An arginine on one of the target's β-strands stood out at this site, its long, positively charged side chain lying beside a helical face of alanines, a threonine, a leucine and several glutamates. The target was a DUF1330 domain-containing protein from Betaproteobacteria, and the binder was a 124-residue nanobody (VHH).

Target sequence: MSAYLVALITVTNQEKFLEYATLSAATAERYGAKFVIRGRDIEVVEGEMPHSRVVILEFKDKNMAKVFFDSPEYAQAKEVRREACDFHAFIVEGVETVRFS

Starting nanobody: QVQLVESVGGLVQPGDSLRLSCAASGPNFGVYGMAWFRQVPGKEREFVSHITYDGRTYYADSVEGRFTISRDSAKRTVYLQMNTLAPEDTAAYYCAAGPTDDPRVTSPKYFASWGQGTLVTVSS

Predicted structure:
Amino acid sequence: MSAYLVALITVTNQEKFLEYATLSAATAERYGAKFVIRGRDIEVVEGEMPHSRVVILEFKDKNMAKVFFDSPEYAQAKEVRREACDFHAFIVEGVETVRFS
Amino acid sequence: QVQLVESVGGLVQPGDSLRLSCAASGPNFGVYGMAWFRQVPGKEREFVSHITYDGRTYYADSVEGRFTISRDSAKRTVYLQMNTLAPEDTAAYYCAAGPTDDPRVTSPKYFASWGQGTLVTVSS
Repeated sequence: MSAYLVALITVTNQEKFLEYATLSAATAERYGAKFVIRGRDIEVVEGEMPHSRVVILEFKDKNMAKVFFDSPEYAQAKEVRREACDFHAFIVEGVETVRFS
Repeated sequence: QVQLVESVGGLVQPGDSLRLSCAASGPNFGVYGMAWFRQVPGKEREFVSHITYDGRTYYADSVEGRFTISRDSAKRTVYLQMNTLAPEDTAAYYCAAGPTDDPRVTSPKYFASWGQGTLVTVSS
């Protein structure tokens, strides 16, 4: 069952965020993640959305998502992230469904 | 890892045109900015051009007006059309990919994946 790491991000330092994004993308590739959403154009349809960016990574399963997040390579990216953005993330298991083509 | 493969370069005369292509593998092409850099032996890699995932472009002053970067999402390929080539354009040309959203990002350190390079020679 595929798993998804969902990150809700408010960028506070653009240069540091780009440095973080470079490290984290390389780590995501290493751990077999697929970017499902890397959005910057959020259309709010109801309520408030205080974050400026949503990232969704797809992994083979929850274990792989946890291995990525706890990896030494991602730990390096986390250090840069401290100065780059406010970051909130969680992992959820997906369901098997047919996607629109 | 994203793998990037440049087309074969070539030997051309001053004033000629040449088009380079760079094919990308893997599922994440659509989220990356793509760039071309070039390098003359003994010098640092020089920024040439950058195209964001959504098609916005930026060029080094030395090539603006002569070179055009473009991308084709269906073919997962980025192109560099090089017109009015001069001996100064002789270099190894490298395709690069990174998670950039601003076309004015020009530093190599923000591009995580690189092709092997292809040689373009403009005779003097």

All structures and binding outcomes were computed, and none was checked by experiment. Residues were numbered sequentially along each chain, without an antibody numbering scheme. Each round edited the best design so far, called the incumbent, and was compared with it.

In the starting model, the binder's CDR1 lay against the target's E29, K34, F35 and the arginine, R38. From CDR3, P99, V105 and Y110 covered the target helix between L18 and A25, while D101 formed salt bridges with the target's R38 and R53.

Round 1 made the CDR2 edit Y53W, which left predicted affinity essentially unchanged. The tyrosine had only grazed the target's R40, whereas the tryptophan packed against it, and the binder's D101 gained a salt bridge to the same arginine. A broad aromatic ring is a reasonable partner for arginine, but the added contacts brought no net benefit, and the starting design remained the incumbent.

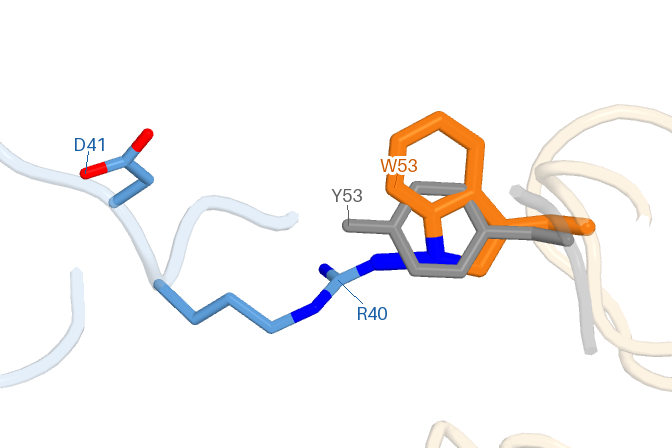
Binder edit Y53W beside target R40 and D41, with the old side chain in gray, the new one in orange and target residues in blue. Dashes in these pictures mark polar contacts in a single prediction; the text goes by what most predictions agree on, which may be fewer bonds.

In round 2, Y32R in CDR1 was predicted to weaken binding greatly. The tyrosine had both hydrogen-bonded to the target's E29 and packed against it, while the arginine variant could not be placed reliably on the target. Although arginine can pair with glutamate, a flexible charged chain was apparently no substitute for a ring that held a polar group in position.

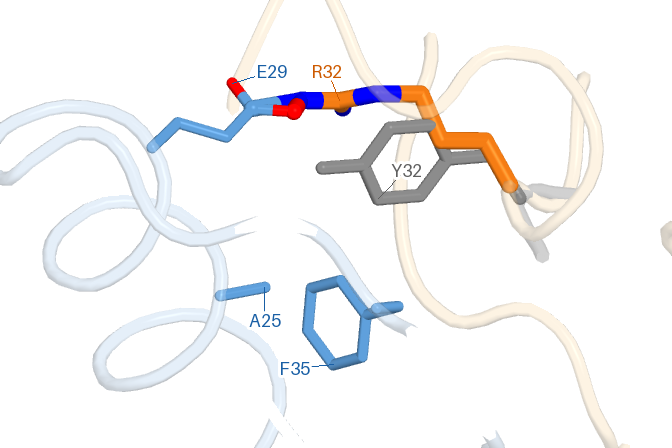
Binder edit Y32R, shown with target A25, E29 and F35.

Round 3 introduced D101W in CDR3, and predicted affinity was far lower. The aspartate had bridged to the target's R38 and R53, and had met R40 through packing and a backbone hydrogen bond. With tryptophan, no dependable binding geometry emerged. The edit removed a negative charge from a cluster of arginines and added considerable bulk, either of which could have unsettled the site.

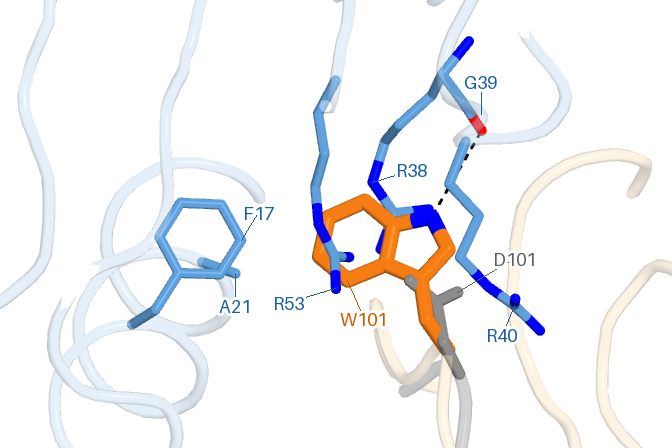
Binder edit D101W among target R38, R40 and R53.

Round 4 combined D101N with V105W, also in CDR3, and the pair sharply lowered predicted affinity. The complex was too uncertain for new contacts to be assigned. Asparagine kept the size of aspartate but could not form its salt bridges, and tryptophan put a large ring where valine had rested on the target's L18. The loss was consistent with a need for charge at 101, although crowding at 105 could also have contributed.

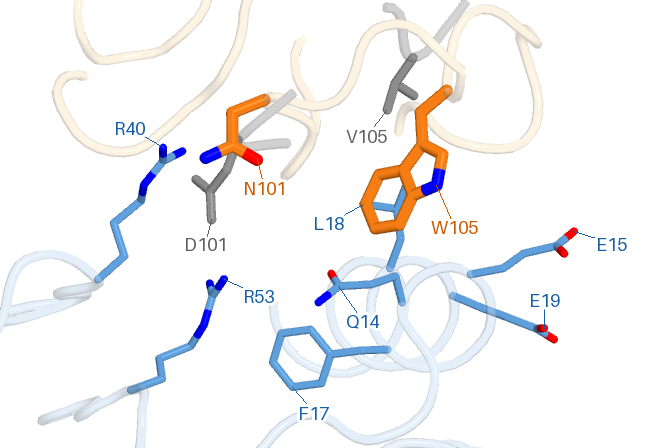
Binder edits D101N and V105W near target L18, R40 and R53, with the variant laid onto the earlier design's pose.

The edit in round 5, V31N in CDR1, was predicted to weaken binding severely. Valine had packed against the target's F35 and R38, and its replacement left the nanobody without a well-defined position. A phenyl ring and the hydrocarbon stem of an arginine offer mostly nonpolar surface, which probably suited a polar amide poorly.

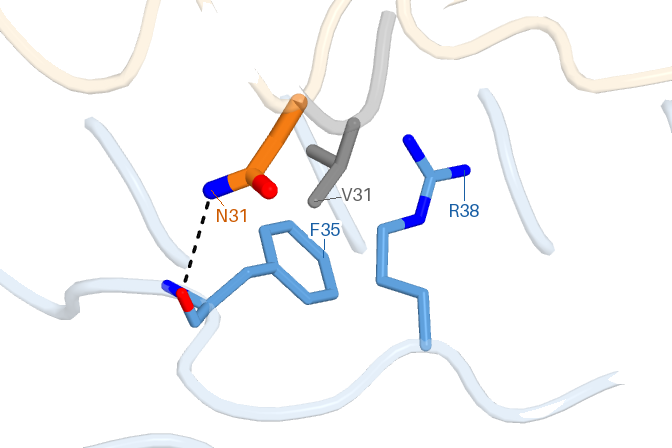
Binder edit V31N next to target F35 and R38.

Round 6 tried V31F at the same position, and predicted affinity was higher. Phenylalanine kept the packing on the target's F35 and R38, and the residue added a backbone hydrogen bond to R38. Elsewhere, the binder's Y53 came to lie against R38 and its Y110 hydrogen-bonded to the target's E15. The gain may have come from the nonpolar ring or from these small adjustments around it. This variant became the incumbent.

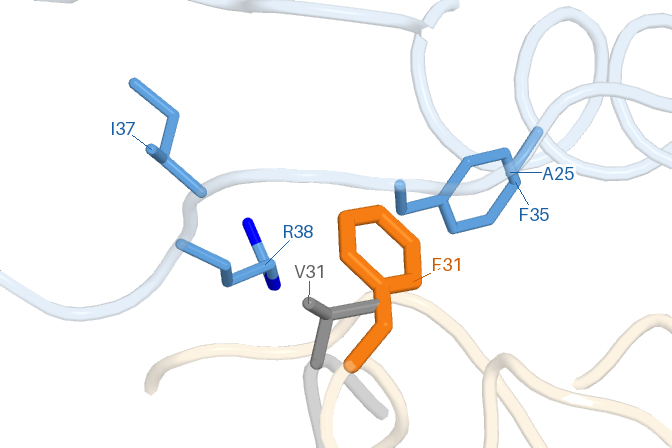
Binder edit V31F, shown with target A25, F35, I37 and R38.

Round 7 paired G30S with the reversion F31V, which together gave a much lower predicted affinity. Neither glycine nor serine at 30 touched the target consistently, and valine retained the contacts that phenylalanine had made. However, the binder's N28 lost its hydrogen bond and packing with the target's E29, and the binder's R56 approached the like-charged target R40. New hydrogen bonds from the binder's Y53 and D101 did not compensate. Glycine may have allowed a CDR1 backbone shape that serine disfavored, although the serine was not tested on the incumbent alone.

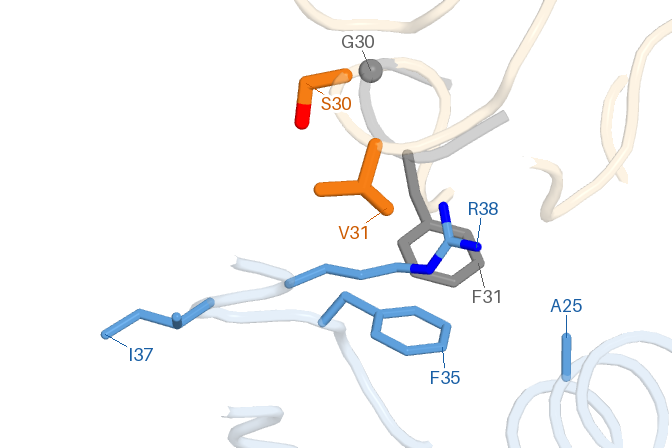
Binder edits G30S and F31V, shown with target A25, F35, I37 and R38.

Round 8 applied Y53W to the incumbent carrying F31, and predicted binding stayed about level. Tyrosine and tryptophan both packed against the target's R38. As in round 1, the larger ring offered no advantage, so the tyrosine was retained.

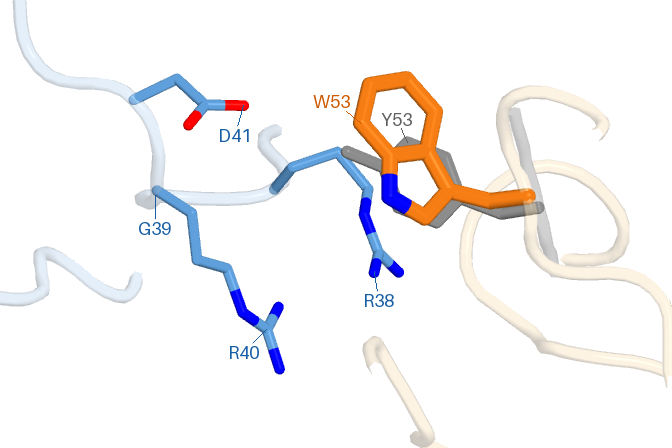
Binder edit Y53W alongside target R38, G39, R40 and D41.

In round 9, Y32K and the CDR3 edit Y110F were together predicted to weaken binding drastically. Y32 had hydrogen-bonded to the target's E29 and packed on E29 and F35, while Y110 had hydrogen-bonded to the target's E15 and packed on L18 and E19. No trustworthy complex was obtained for the variant. Lysine at 32 echoed the arginine of round 2 and was the likelier cause, but the missing hydroxyl at 110 could not be excluded.

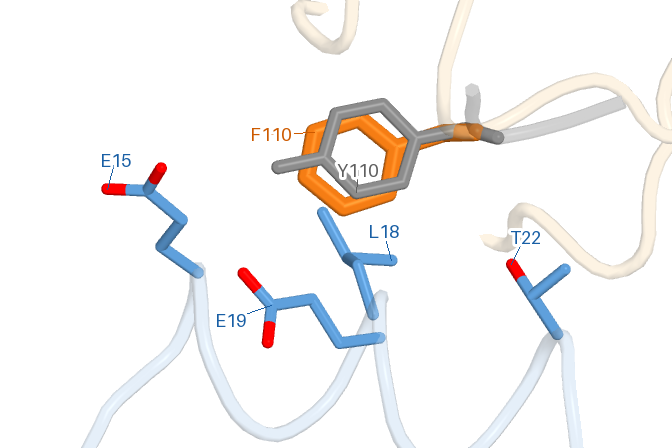
Binder edit Y110F, shown with target E15, L18, E19 and T22.

Round 10 made the CDR3 edit P99F, and predicted affinity fell. Proline had sat against the target's A21, T22 and A25. Phenylalanine kept A25 but exchanged the other two for F35 and R38, and the binder's Y110 lost its hydrogen bond to the target's E15. The compact proline probably fitted the small side chains of this helix better, and it may also have stiffened the loop.

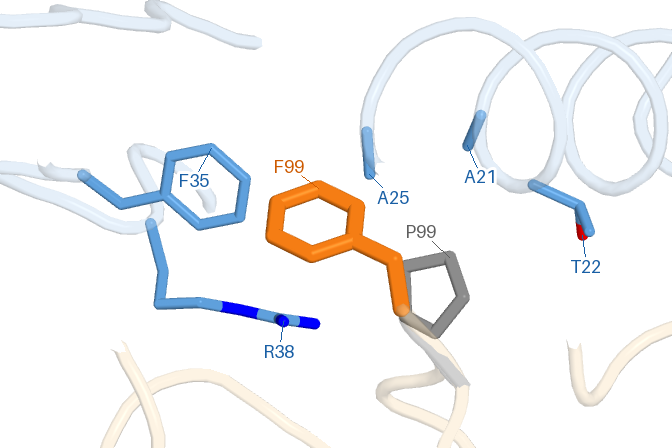
Binder edit P99F between target A21, T22, A25, F35 and R38.

Round 11 brought two CDR3 edits, V105T and A112I, that were jointly predicted to strengthen binding. Alanine at 112 had scarcely reached the target's T22 and A26, whereas isoleucine packed on T22, A25 and A26. Threonine at 105 only brushed the target's L18, on which valine had packed. The binder's framework residue V2 also gained a backbone hydrogen bond to the target's E29, while Y110 lost its bond to E15. Fuller nonpolar coverage of the helix by isoleucine was a plausible explanation, but the two edits were not separated. Both joined F31 in the new incumbent.

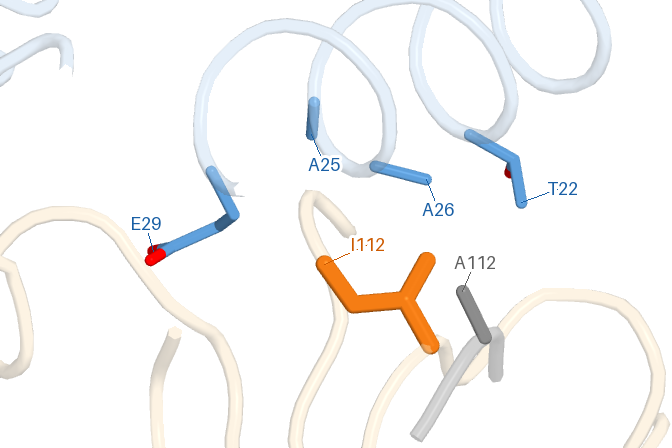
Binder edit A112I, shown with target T22, A25, A26 and E29.

With Y110M in round 12, predicted affinity dropped steeply. The tyrosine had packed on the target's L18 and E19, while methionine made only glancing contact with L18 and T22. Hydrophobicity alone was therefore insufficient, and this stretch of helix appeared to prefer a broad, rigid ring.

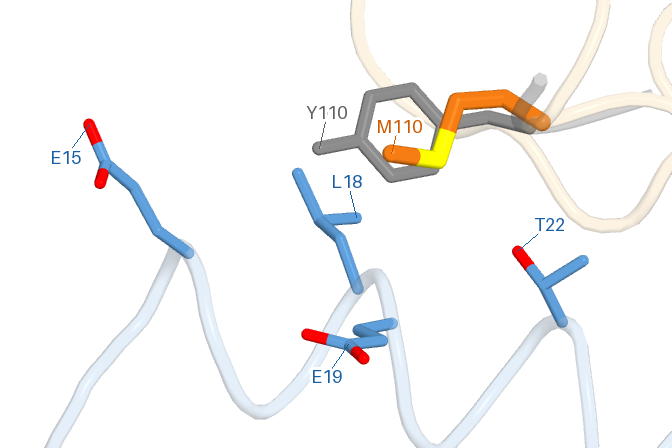
Binder edit Y110M facing target E15, L18, E19 and T22.

Round 13 combined T105A and Y110N, and these were predicted to weaken binding by a wide margin. Alanine gave up the slight contact of threonine with the target's L18, and asparagine merely skimmed L18 and T22. The binder's P27 also left the target's K34, and its T100 lost a backbone hydrogen bond to R38. Both edits withdrew surface from around L18, and round 12 suggested that losing the tyrosine could account for much of the cost.

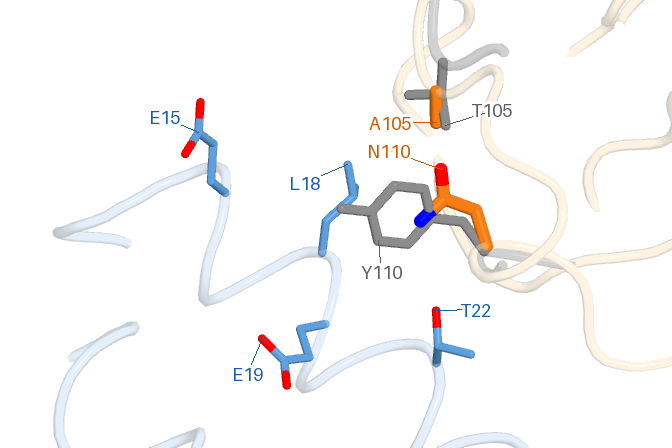
Binder edits T105A and Y110N, shown with target E15, L18, E19 and T22.

Round 14 tested P99E, for which predicted affinity was lower. Of the proline's packing partners on the target, A21, T22 and A25, glutamate retained only A21, and the backbone hydrogen bond to R38 disappeared. The new carboxylate formed no salt bridge with that arginine. As with phenylalanine, the likely cost was the loss of a close fit to the helix.

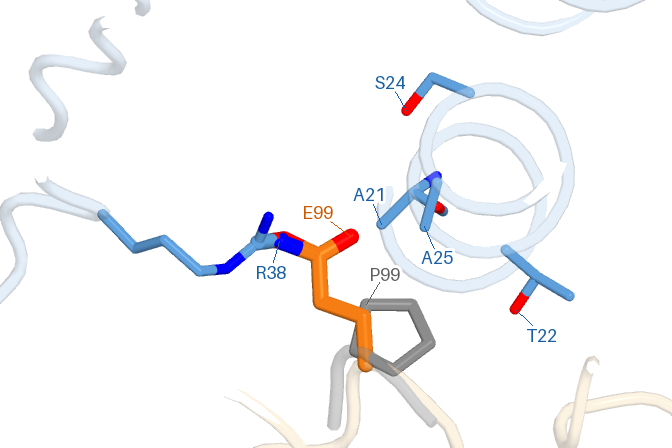
Binder edit P99E near target A21, T22, A25 and R38.

In round 15, N28G in CDR1 and Y110G were predicted to weaken binding. N28 had hydrogen-bonded to the target's E29 and to the backbone of A33 and F35, and had packed on F35. Glycine kept only a backbone hydrogen bond to E29, while the glycine at 110 hardly met the target's L18. The nanobody shifted, losing the contacts of its V2 and P27, as its G30 reached the target's E29 and its F31 reached A25 and A28. This resettling may explain why the loss was milder than in rounds 12 and 13, but it obscured each edit's share.

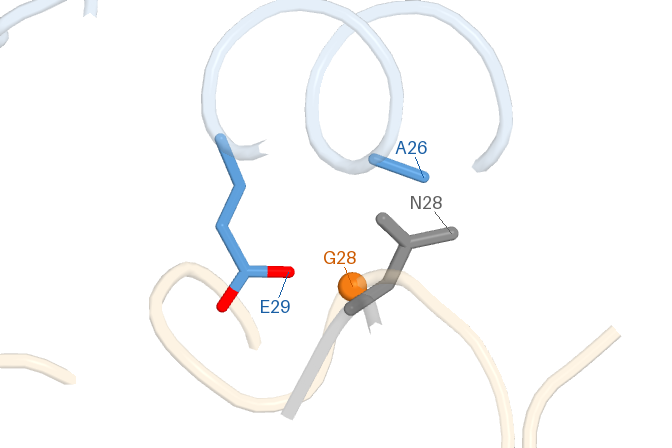
Binder edit N28G near target A26 and E29, with the old binder laid onto the new pose.

Round 16 made the reversion F31V on its own, and it raised predicted affinity. Valine packed on the target's F35 and R38 as phenylalanine had. Backbone hydrogen bonds to R38 from binder residues 31 and 100 were lost, but the binder's R56 no longer lay close to the target's R40. Relief of that repulsion may have helped, though the contacts did not fully explain the result. The contrast with round 6 suggested that the preferred size at 31 depended on the CDR3 edits made in between. The variant became the incumbent, keeping T105 and I112.

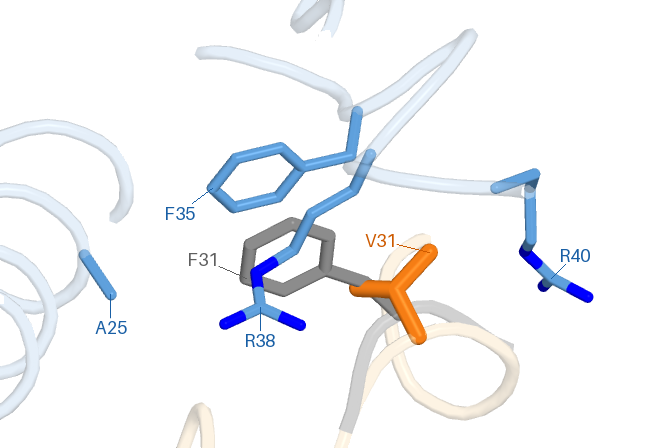
Binder edit F31V, shown with target A25, F35, R38 and R40.

Round 17 joined P99L with T105M, and predicted affinity was far lower. Leucine, like phenylalanine before it, left the target's A21 and T22 to pack on A25, F35 and R38, and the backbone hydrogen bond to R38 was lost. Methionine did pack on the target's L18, but the binder's V31 lost contact with R38 and its Y110 with E19. The pattern again pointed to the proline, although a contribution from methionine could not be ruled out.

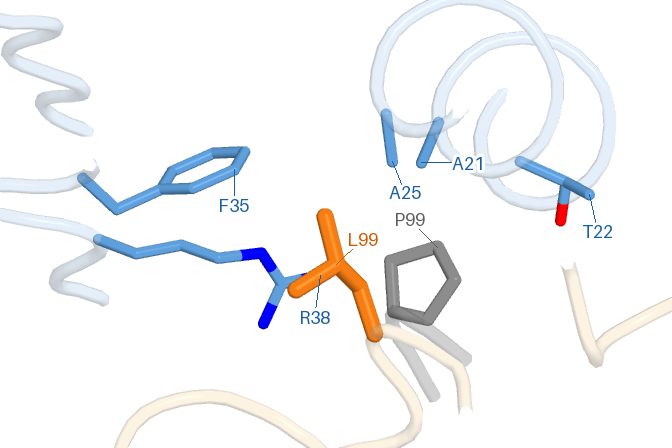
Binder edit P99L, shown with target A21, T22, A25, F35 and R38.

The best design overall was the incumbent from round 16. It differed from the start only by V105T and A112I, yet its predicted affinity was much higher and its interface was modelled with confidence.

Final nanobody: QVQLVESVGGLVQPGDSLRLSCAASGPNFGVYGMAWFRQVPGKEREFVSHITYDGRTYYADSVEGRFTISRDSAKRTVYLQMNTLAPEDTAAYYCAAGPTDDPRTTSPKYFISWGQGTLVTVSS

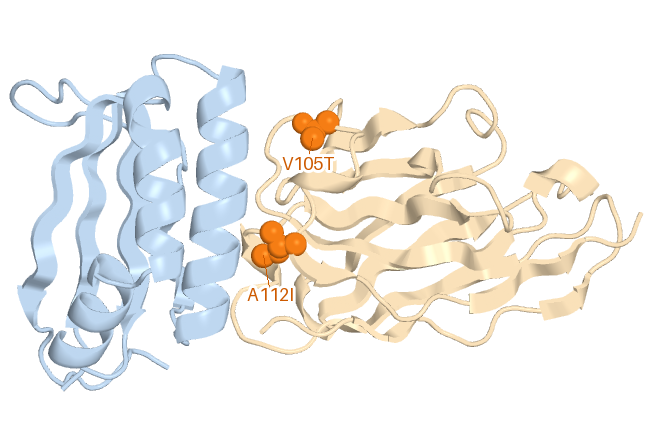
The final complex, with the target in pale blue, the binder in pale orange and the side chains that differ from the start as orange spheres.

Taken together, the predictions favored a binder that combined a few polar anchors with close packing along the target helix. The anchors were an aspartate at 101 facing the target's R38 and R53, a tyrosine at 32 against E29 and F35, and probably an asparagine at 28 bonding to E29 and the nearby backbone. The helix was best covered by a proline at 99 over A21, T22 and A25, a tyrosine at 110 over L18 and E19, and an isoleucine at 112 over T22, A25 and A26, the last tested only alongside threonine at 105. Position 31 called for a nonpolar side chain against the target's F35 and R38, with the better size depending on context, while tyrosine and tryptophan served about equally at 53. The predictions disfavored variants that removed the charge at 101, put a basic residue at 32 or asparagine at 31, or replaced the proline at 99 or the ring at 110, and they gave reason for caution in replacing the glycine at 30.